Biochemist: How does a binder grip a surface where greasy valines and leucines lie among charged glutamates? That is the problem at this site on a YbaB/EbfC family nucleoid-associated protein from Chloroflexota.

The target is: MSRQKNKPNKLSKGAGGIKGKFKQIQQLKQMQEEMKKTRSALAKEVVTVVSSEGGVTIEITGDQRVENILISKEFFASVDAKSLEDVLVKSVNEAIEQSQSLAASRLEKLTSGLGLGLS

The starting nanobody is: QVQLVETGGGLVQTGGSLRLSCKASGRTFSLSGMGWFRQAPGKERDFVAKIRWARGDTTYADSVKGRFTISRDNASNMVYLLMNNLKPEDTAVYYCAAALYYSPGYYDPSDWDYWGQGTQVTVSS

Here is the predicted structure of the unmutated complex.
Amino acid sequence: MSRQKNKPNKLSKGAGGIKGKFKQIQQLKQMQEEMKKTRSALAKEVVTVVSSEGGVTIEITGDQRVENILISKEFFASVDAKSLEDVLVKSVNEAIEQSQSLAASRLEKLTSGLGLGLS
Amino acid sequence: QVQLVETGGGLVQTGGSLRLSCKASGRTFSLSGMGWFRQAPGKERDFVAKIRWARGDTTYADSVKGRFTISRDNASNMVYLLMNNLKPEDTAVYYCAAALYYSPGYYDPSDWDYWGQGTQVTVSS
């Protein structure tokens, strides 16, 4: 980061020790609240995964709960159980990956917004 | 990767109706939601309506509920906005929007990833 801000000012170390600790406690409380908001938002956000042939659609939340699996009538009529099972395994694993990516993206936004050098 | 094209705008008298259409093309199978926004002259882009792609849950701005209806056709990758009982204050450029993720709280333009070019709707008194 080319714009790294200065570390805490040593000139206020004695008196700033009490004020600095109080400010650190306030910052930790704000971090906890933002993390809670992030987790609540992730539980309500969905990402959609569609199998490569288009026959299976999965909606999954950012906290990895599958909310919807849709199998098209055309695809269901054209496959046997083994083929459907193989597509479902692949699609569910992709949905989990996409959910993990969504969660990671929201956490990265949170840490960047706090100025932790990630900007 | 996703292109959105709006059609159906035009000039209509107060009390009239229009139906806007939005065709999505490209990597549309990754979309989780679609919606409509509008921008009147001198104003910010405002939320109008949205639809959860897979389940079809709909949400409307207070100013349009009861008059506008959003719908979709998953097979044709179309989303529609049926606008009834149009008023002069509905005059705006209407934009189709699409999002990779979807949440009931997606009201801000920044929540949406793809945008059409817009179609003008003018409601004459």

Structural biologist: It has to cover nonpolar side chains while leaving the charges water or a partner. Every structure and change in binding here is predicted rather than measured. Numbering is sequential along each chain, not by an antibody scheme.

Biochemist: What does Phe29Leu/Ser32Met/Arg52Ala/Leu100Ile do to the nanobody?

Structural biologist: It is predicted to be very harmful. Originally, Phe29 rests against target Val50, Ser32 hydrogen-bonds to target Thr48, Arg52 forms salt bridges with target Glu59 and Glu67, and Leu100 grazes the surface. The mutations remove those polar groups, and the variant cannot be placed reliably, though no single change can be blamed.

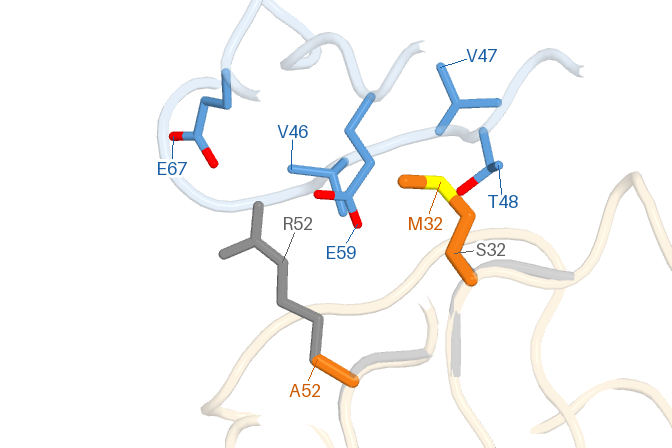
Ser32Met and Arg52Ala are overlaid on the earlier pose near target Thr48, Glu59 and Glu67, with old side chains gray, new ones orange and target residues blue. Here and below, any dashes link polar atoms that lie close in one sampled model; some don't hold up in repeat predictions, and the text doesn't count them.

Biochemist: And Tyr102Leu, in CDR3?

Structural biologist: That is also predicted to be strongly harmful. Tyr102 makes a backbone-to-backbone hydrogen bond with target Val46. Leucine could make it too, so this contact doesn't explain why the variant has no dependable binding mode.

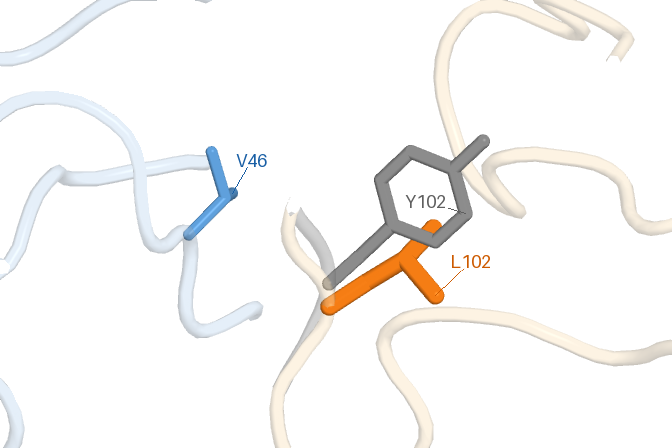
Tyr102Leu is shown beside target Val46.

Biochemist: What about Phe29Met/Ser30Gly/Gly33Pro/Tyr102Asp?

Structural biologist: This set is predicted to be helpful and becomes the running best. Met29 still covers target Val50, Gly30 skims the surface, and Pro33 makes no lasting contact. Asp102 keeps the backbone bond, which evidently needs no aromatic ring. Ser32 trades its hydrogen bonds to target Thr48 for packing, joined by binder Trp53, while Arg52 loses target Glu67 and meets Val46. Better nonpolar fit may explain the gain, but no mutation is isolated.

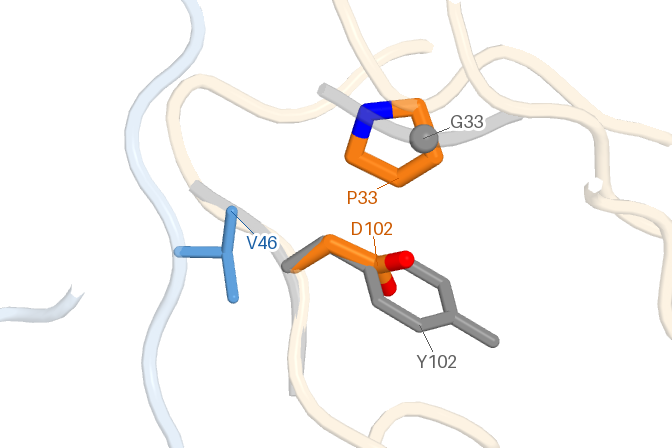
Tyr102Asp and Gly33Pro are shown with target Val46.

Biochemist: On that background, how does Asp111Tyr fare?

Structural biologist: It is predicted to be helpful, and is carried forward. Asp111 has no stable target contact, whereas tyrosine brushes target Glu45. Binder Tyr101 now leans on that glutamate, and Ser103 replaces Tyr106 as its hydrogen-bond partner. Removing a negative charge near Glu45 may let CDR3 settle better.

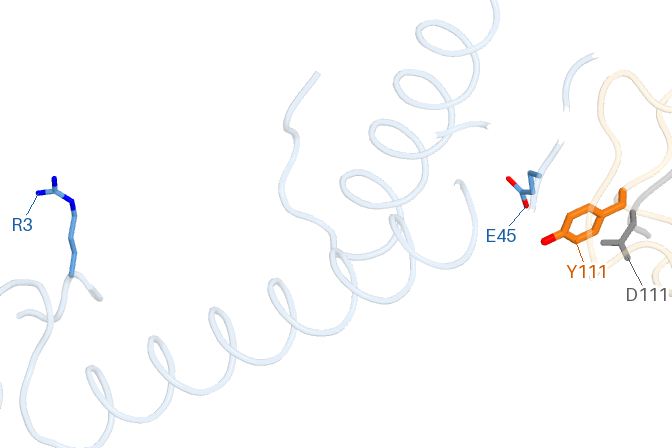
Asp111Tyr is shown with target Arg3 and Glu45.

Biochemist: What happens with Arg55Leu/Tyr101Ile?

Structural biologist: The pair is predicted to be very harmful. Arg55, here salt-bridged to target Glu59, gives way to a leucine against target Asn68. Tyr101 contacts target Glu45, Val47 and Leu102 and hydrogen-bonds to Arg106; isoleucine keeps only Glu45. Lost charge pairing and shorter reach could both matter.

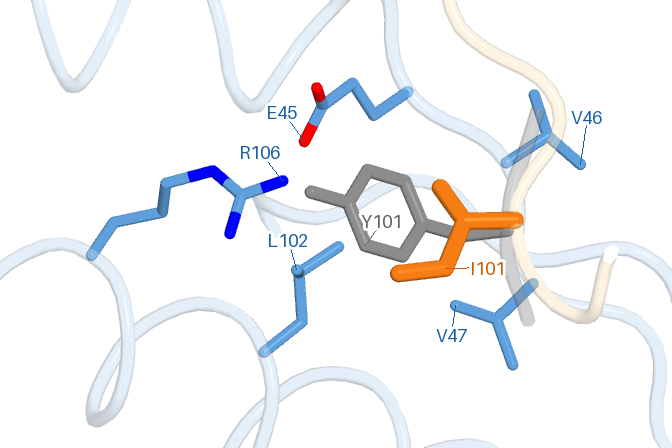
Tyr101Ile is shown with target Glu45, Val47, Leu102 and Arg106.

Biochemist: And Tyr101Arg/Tyr107Pro?

Structural biologist: Predicted to be helpful, this becomes the running best. Arg101 retains tyrosine's packing partners and adds a salt bridge to target Glu45, although the hydrogen bond to target Arg106 gives way to an approach between like charges. A long hydrocarbon stem with a positive tip plausibly suits this mixed patch. Neither residue at binder position 107 holds a target contact, but proline could contribute by shaping the loop.

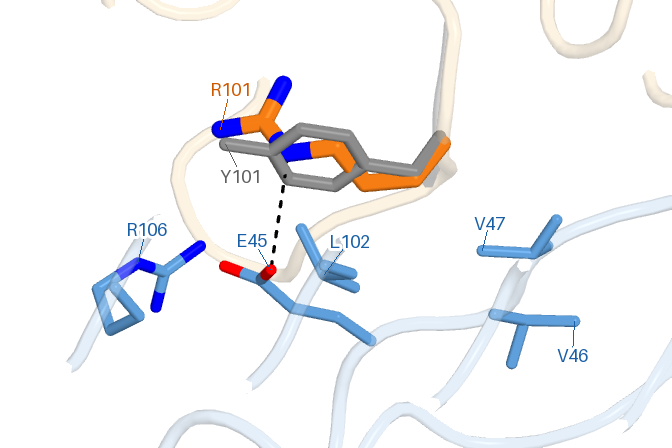
Tyr101Arg is shown with target Glu45, Val47, Leu102 and Arg106.

Biochemist: What does Arg52Ser do in CDR2?

Structural biologist: It is predicted to be severely harmful. Arg52 lies against target Val46 and pairs with Glu59. Serine has neither the length nor the charge, which probably explains why no convincing complex emerges.

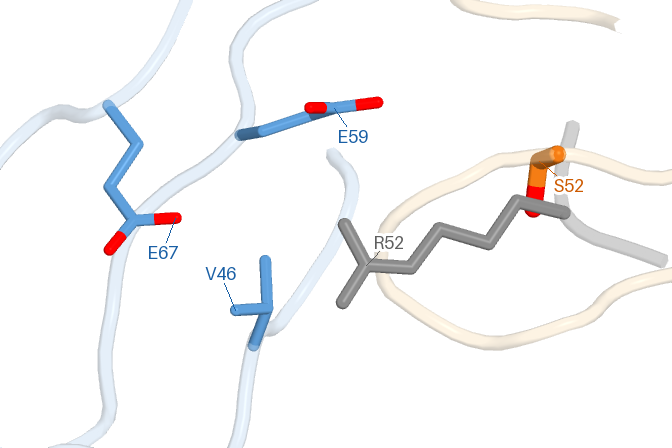
Arg52Ser is shown with target Val46, Glu59 and Glu67.

Biochemist: How about Ala54Lys/Ser103Lys?

Structural biologist: Together they are predicted to be very harmful. Ala54 sits against target Glu59, and Ser103 hydrogen-bonds to target Glu45. Lysines might seem natural partners for those acids, yet the variant's placement is uncertain. Perhaps one or both positions lack room for a long side chain.

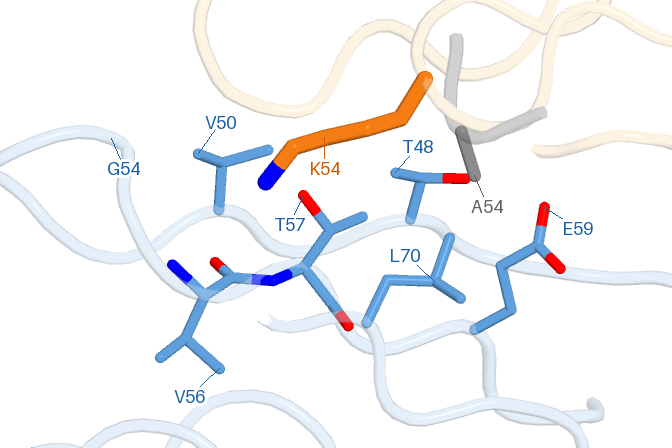
Ala54Lys is overlaid on the earlier pose near target Thr57, Glu59 and Leu70.

Biochemist: And Arg55Val?

Structural biologist: That mutation is predicted to be harmful. In the running best, Arg55 now lies along target Leu70, whereas valine finds no steady partner. Packing also disappears between Ala54 and target Glu59, and between Arg101 and target Glu45, suggesting that arginine's reach helps seat the wider interface.

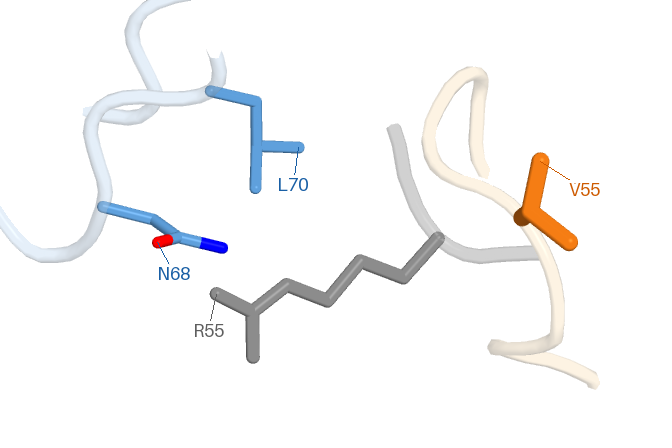
Arg55Val is shown with target Asn68 and Leu70.

Biochemist: What about Arg52Phe?

Structural biologist: It is predicted to be strongly harmful, leaving no trustworthy arrangement. A ring could in principle cover target Val46, but cannot replace the salt bridge to Glu59. Taken with serine, this suggests that bulk alone is not enough here.

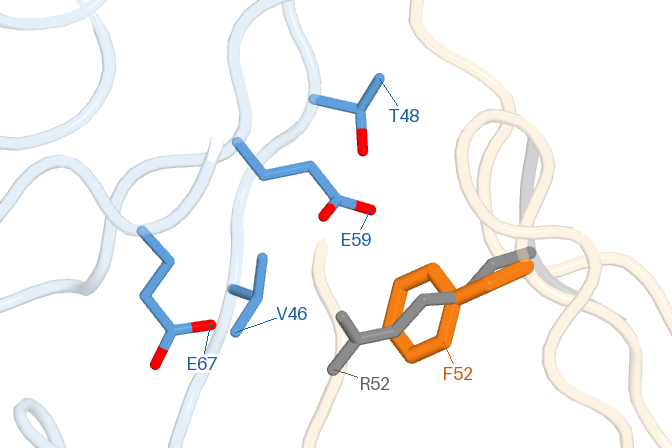
Arg52Phe is overlaid on the earlier pose near target Val46, Thr48 and Glu59.

Biochemist: How does Arg55Asn/Arg101Phe compare with the running best?

Structural biologist: The combination is predicted to be very harmful. Asn55 loses target Leu70 and only grazes Asn68. Phe101 still covers target Val47 and Leu102 but gives up both packing and charge pairing with Glu45. Either loss could account for the decline.

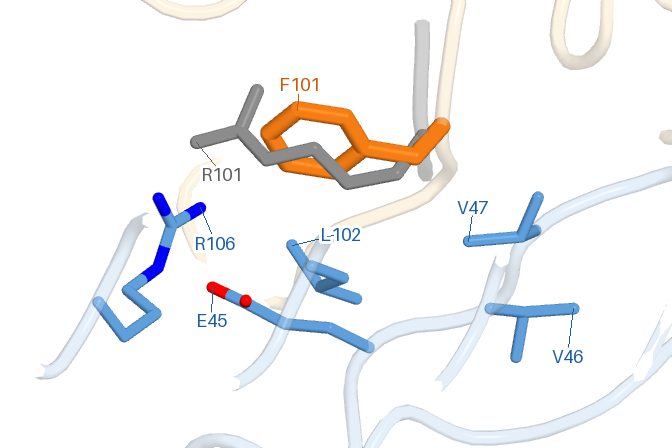
Arg101Phe is shown with target Glu45, Val47 and Leu102.

Biochemist: And Arg55Leu/Tyr111Val?

Structural biologist: This too is predicted to be highly harmful. Leucine preserves the contact with target Leu70, while valine loses tyrosine's light touch on target Glu45. As with Arg55Val, binder Ala54 and Arg101 lose packing against their glutamates. Keeping Leu70 covered apparently doesn't ensure the rest stays seated.

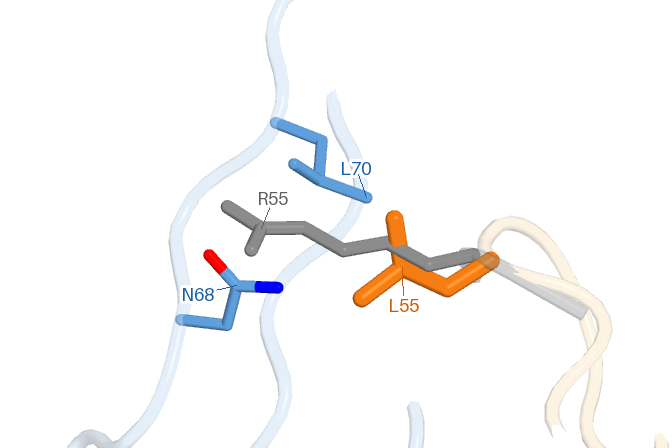
Arg55Leu is shown with target Asn68 and Leu70.

Biochemist: What comes of Gly30Val/Arg55Gly/Arg101Gly/Tyr111Phe?

Structural biologist: It is predicted to be very harmful. Gly55 loses target Leu70, Gly101 retains only faint contacts, and Phe111 brushes target Arg106 instead of Glu45. Binder Met29, Ser32 and Arg52 also lose packing. Val30 does gain target Val50, Leu100 meets target Leu102, and Asp113 pairs with target Lys109, but these additions seem unable to compensate.

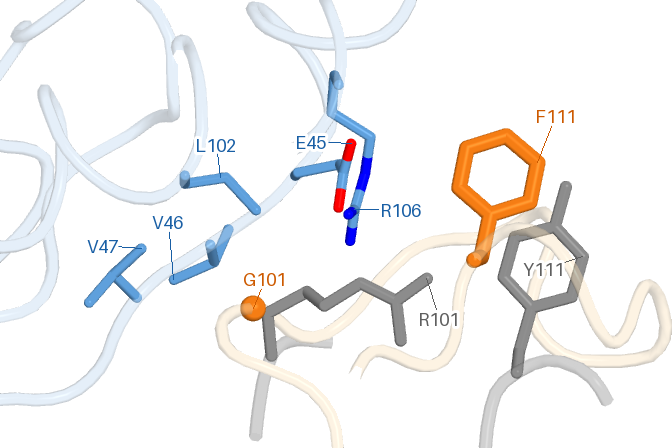
Arg101Gly and Tyr111Phe are shown with target Glu45, Val47, Leu102 and Arg106.

Biochemist: And Leu100Asn/Arg101Gln/Asp102Gln/Tyr111Gln?

Structural biologist: Those mutations are predicted to be severely harmful, with no reliable docking. The original residues meet target Glu45 through Val47, mainly by Arg101's side chain and Asp102's backbone. Neutral amides remove the salt bridge and reduce nonpolar surface, which may unseat CDR3, though their effects can't be separated.

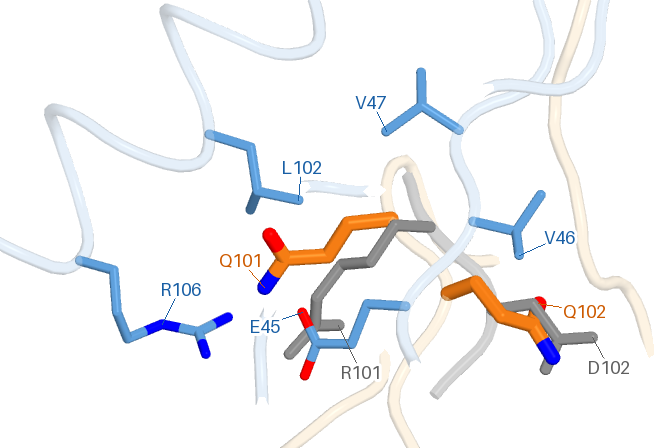
Arg101Gln and Asp102Gln are overlaid on the earlier pose near target Glu45, Val46 and Val47.

Biochemist: What about Gly30Thr/Pro104Ser?

Structural biologist: This variant is predicted to be very harmful, and its position on the target is unresolved. Gly30 lightly touches target Thr48 and Val50, while Pro104 rests on target Lys44. Threonine might crowd CDR1, or serine might loosen CDR3.

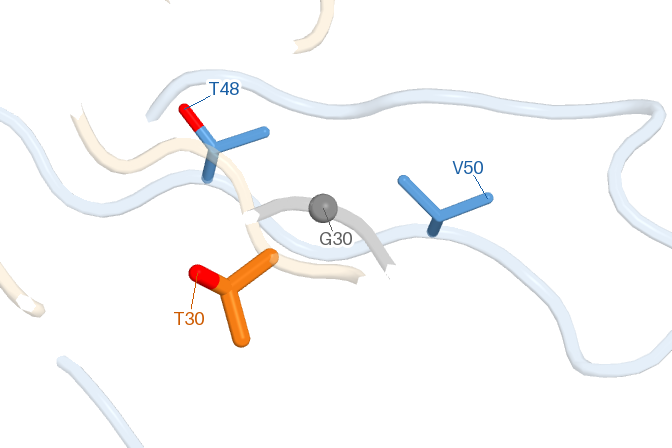
Gly30Thr is overlaid on the earlier pose near target Thr48 and Val50.

Biochemist: Which design is best overall?

Structural biologist: The one carrying Phe29Met/Ser30Gly/Gly33Pro/Tyr101Arg/Tyr102Asp/Tyr107Pro/Asp111Tyr. It is predicted to bind far better than the start, with a confidently modelled interface.

Its sequence is: QVQLVETGGGLVQTGGSLRLSCKASGRTMGLSPMGWFRQAPGKERDFVAKIRWARGDTTYADSVKGRFTISRDNASNMVYLLMNNLKPEDTAVYYCAAALRDSPGYPDPSYWDYWGQGTQVTVSS

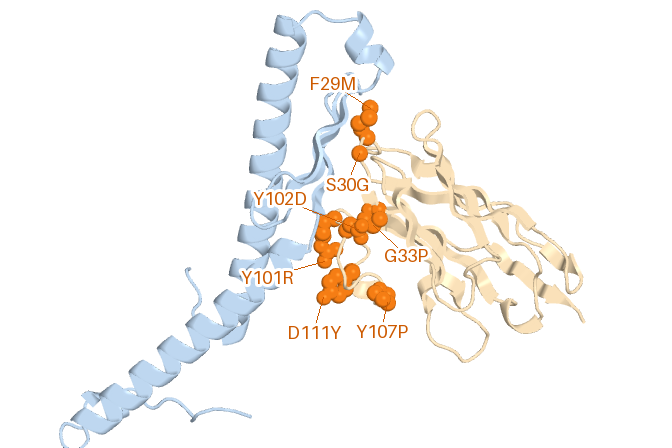
The whole final complex is shown with the target pale blue, the binder pale orange and side chains differing from the start as orange spheres.

Biochemist: So what does this target want from a binder?

Structural biologist: The predictions favor long side chains that combine packing with charge pairing: Arg52 against target Val46 and Glu59, and Arg101 across target Glu45, Val47 and Leu102. They also favor Arg55, although its partner varies between models and only the valine substitution tests it alone.

Around these, Met29, Ser32 and Trp53 cover the target's Thr48 and Val50 patch, Asp102 offers its backbone to target Val46, and Pro104 meets target Lys44. At binder position 111, near target Glu45, tyrosine is preferred to aspartate.

The predictions argue against exchanging the three arginines for short or purely nonpolar residues, and against leucine at binder position 102. From paired mutations, and so less certainly, they favor keeping Gly30, Ala54 and Ser103 small and retaining Pro104. A nearby glutamate is not reason enough to add a positive charge.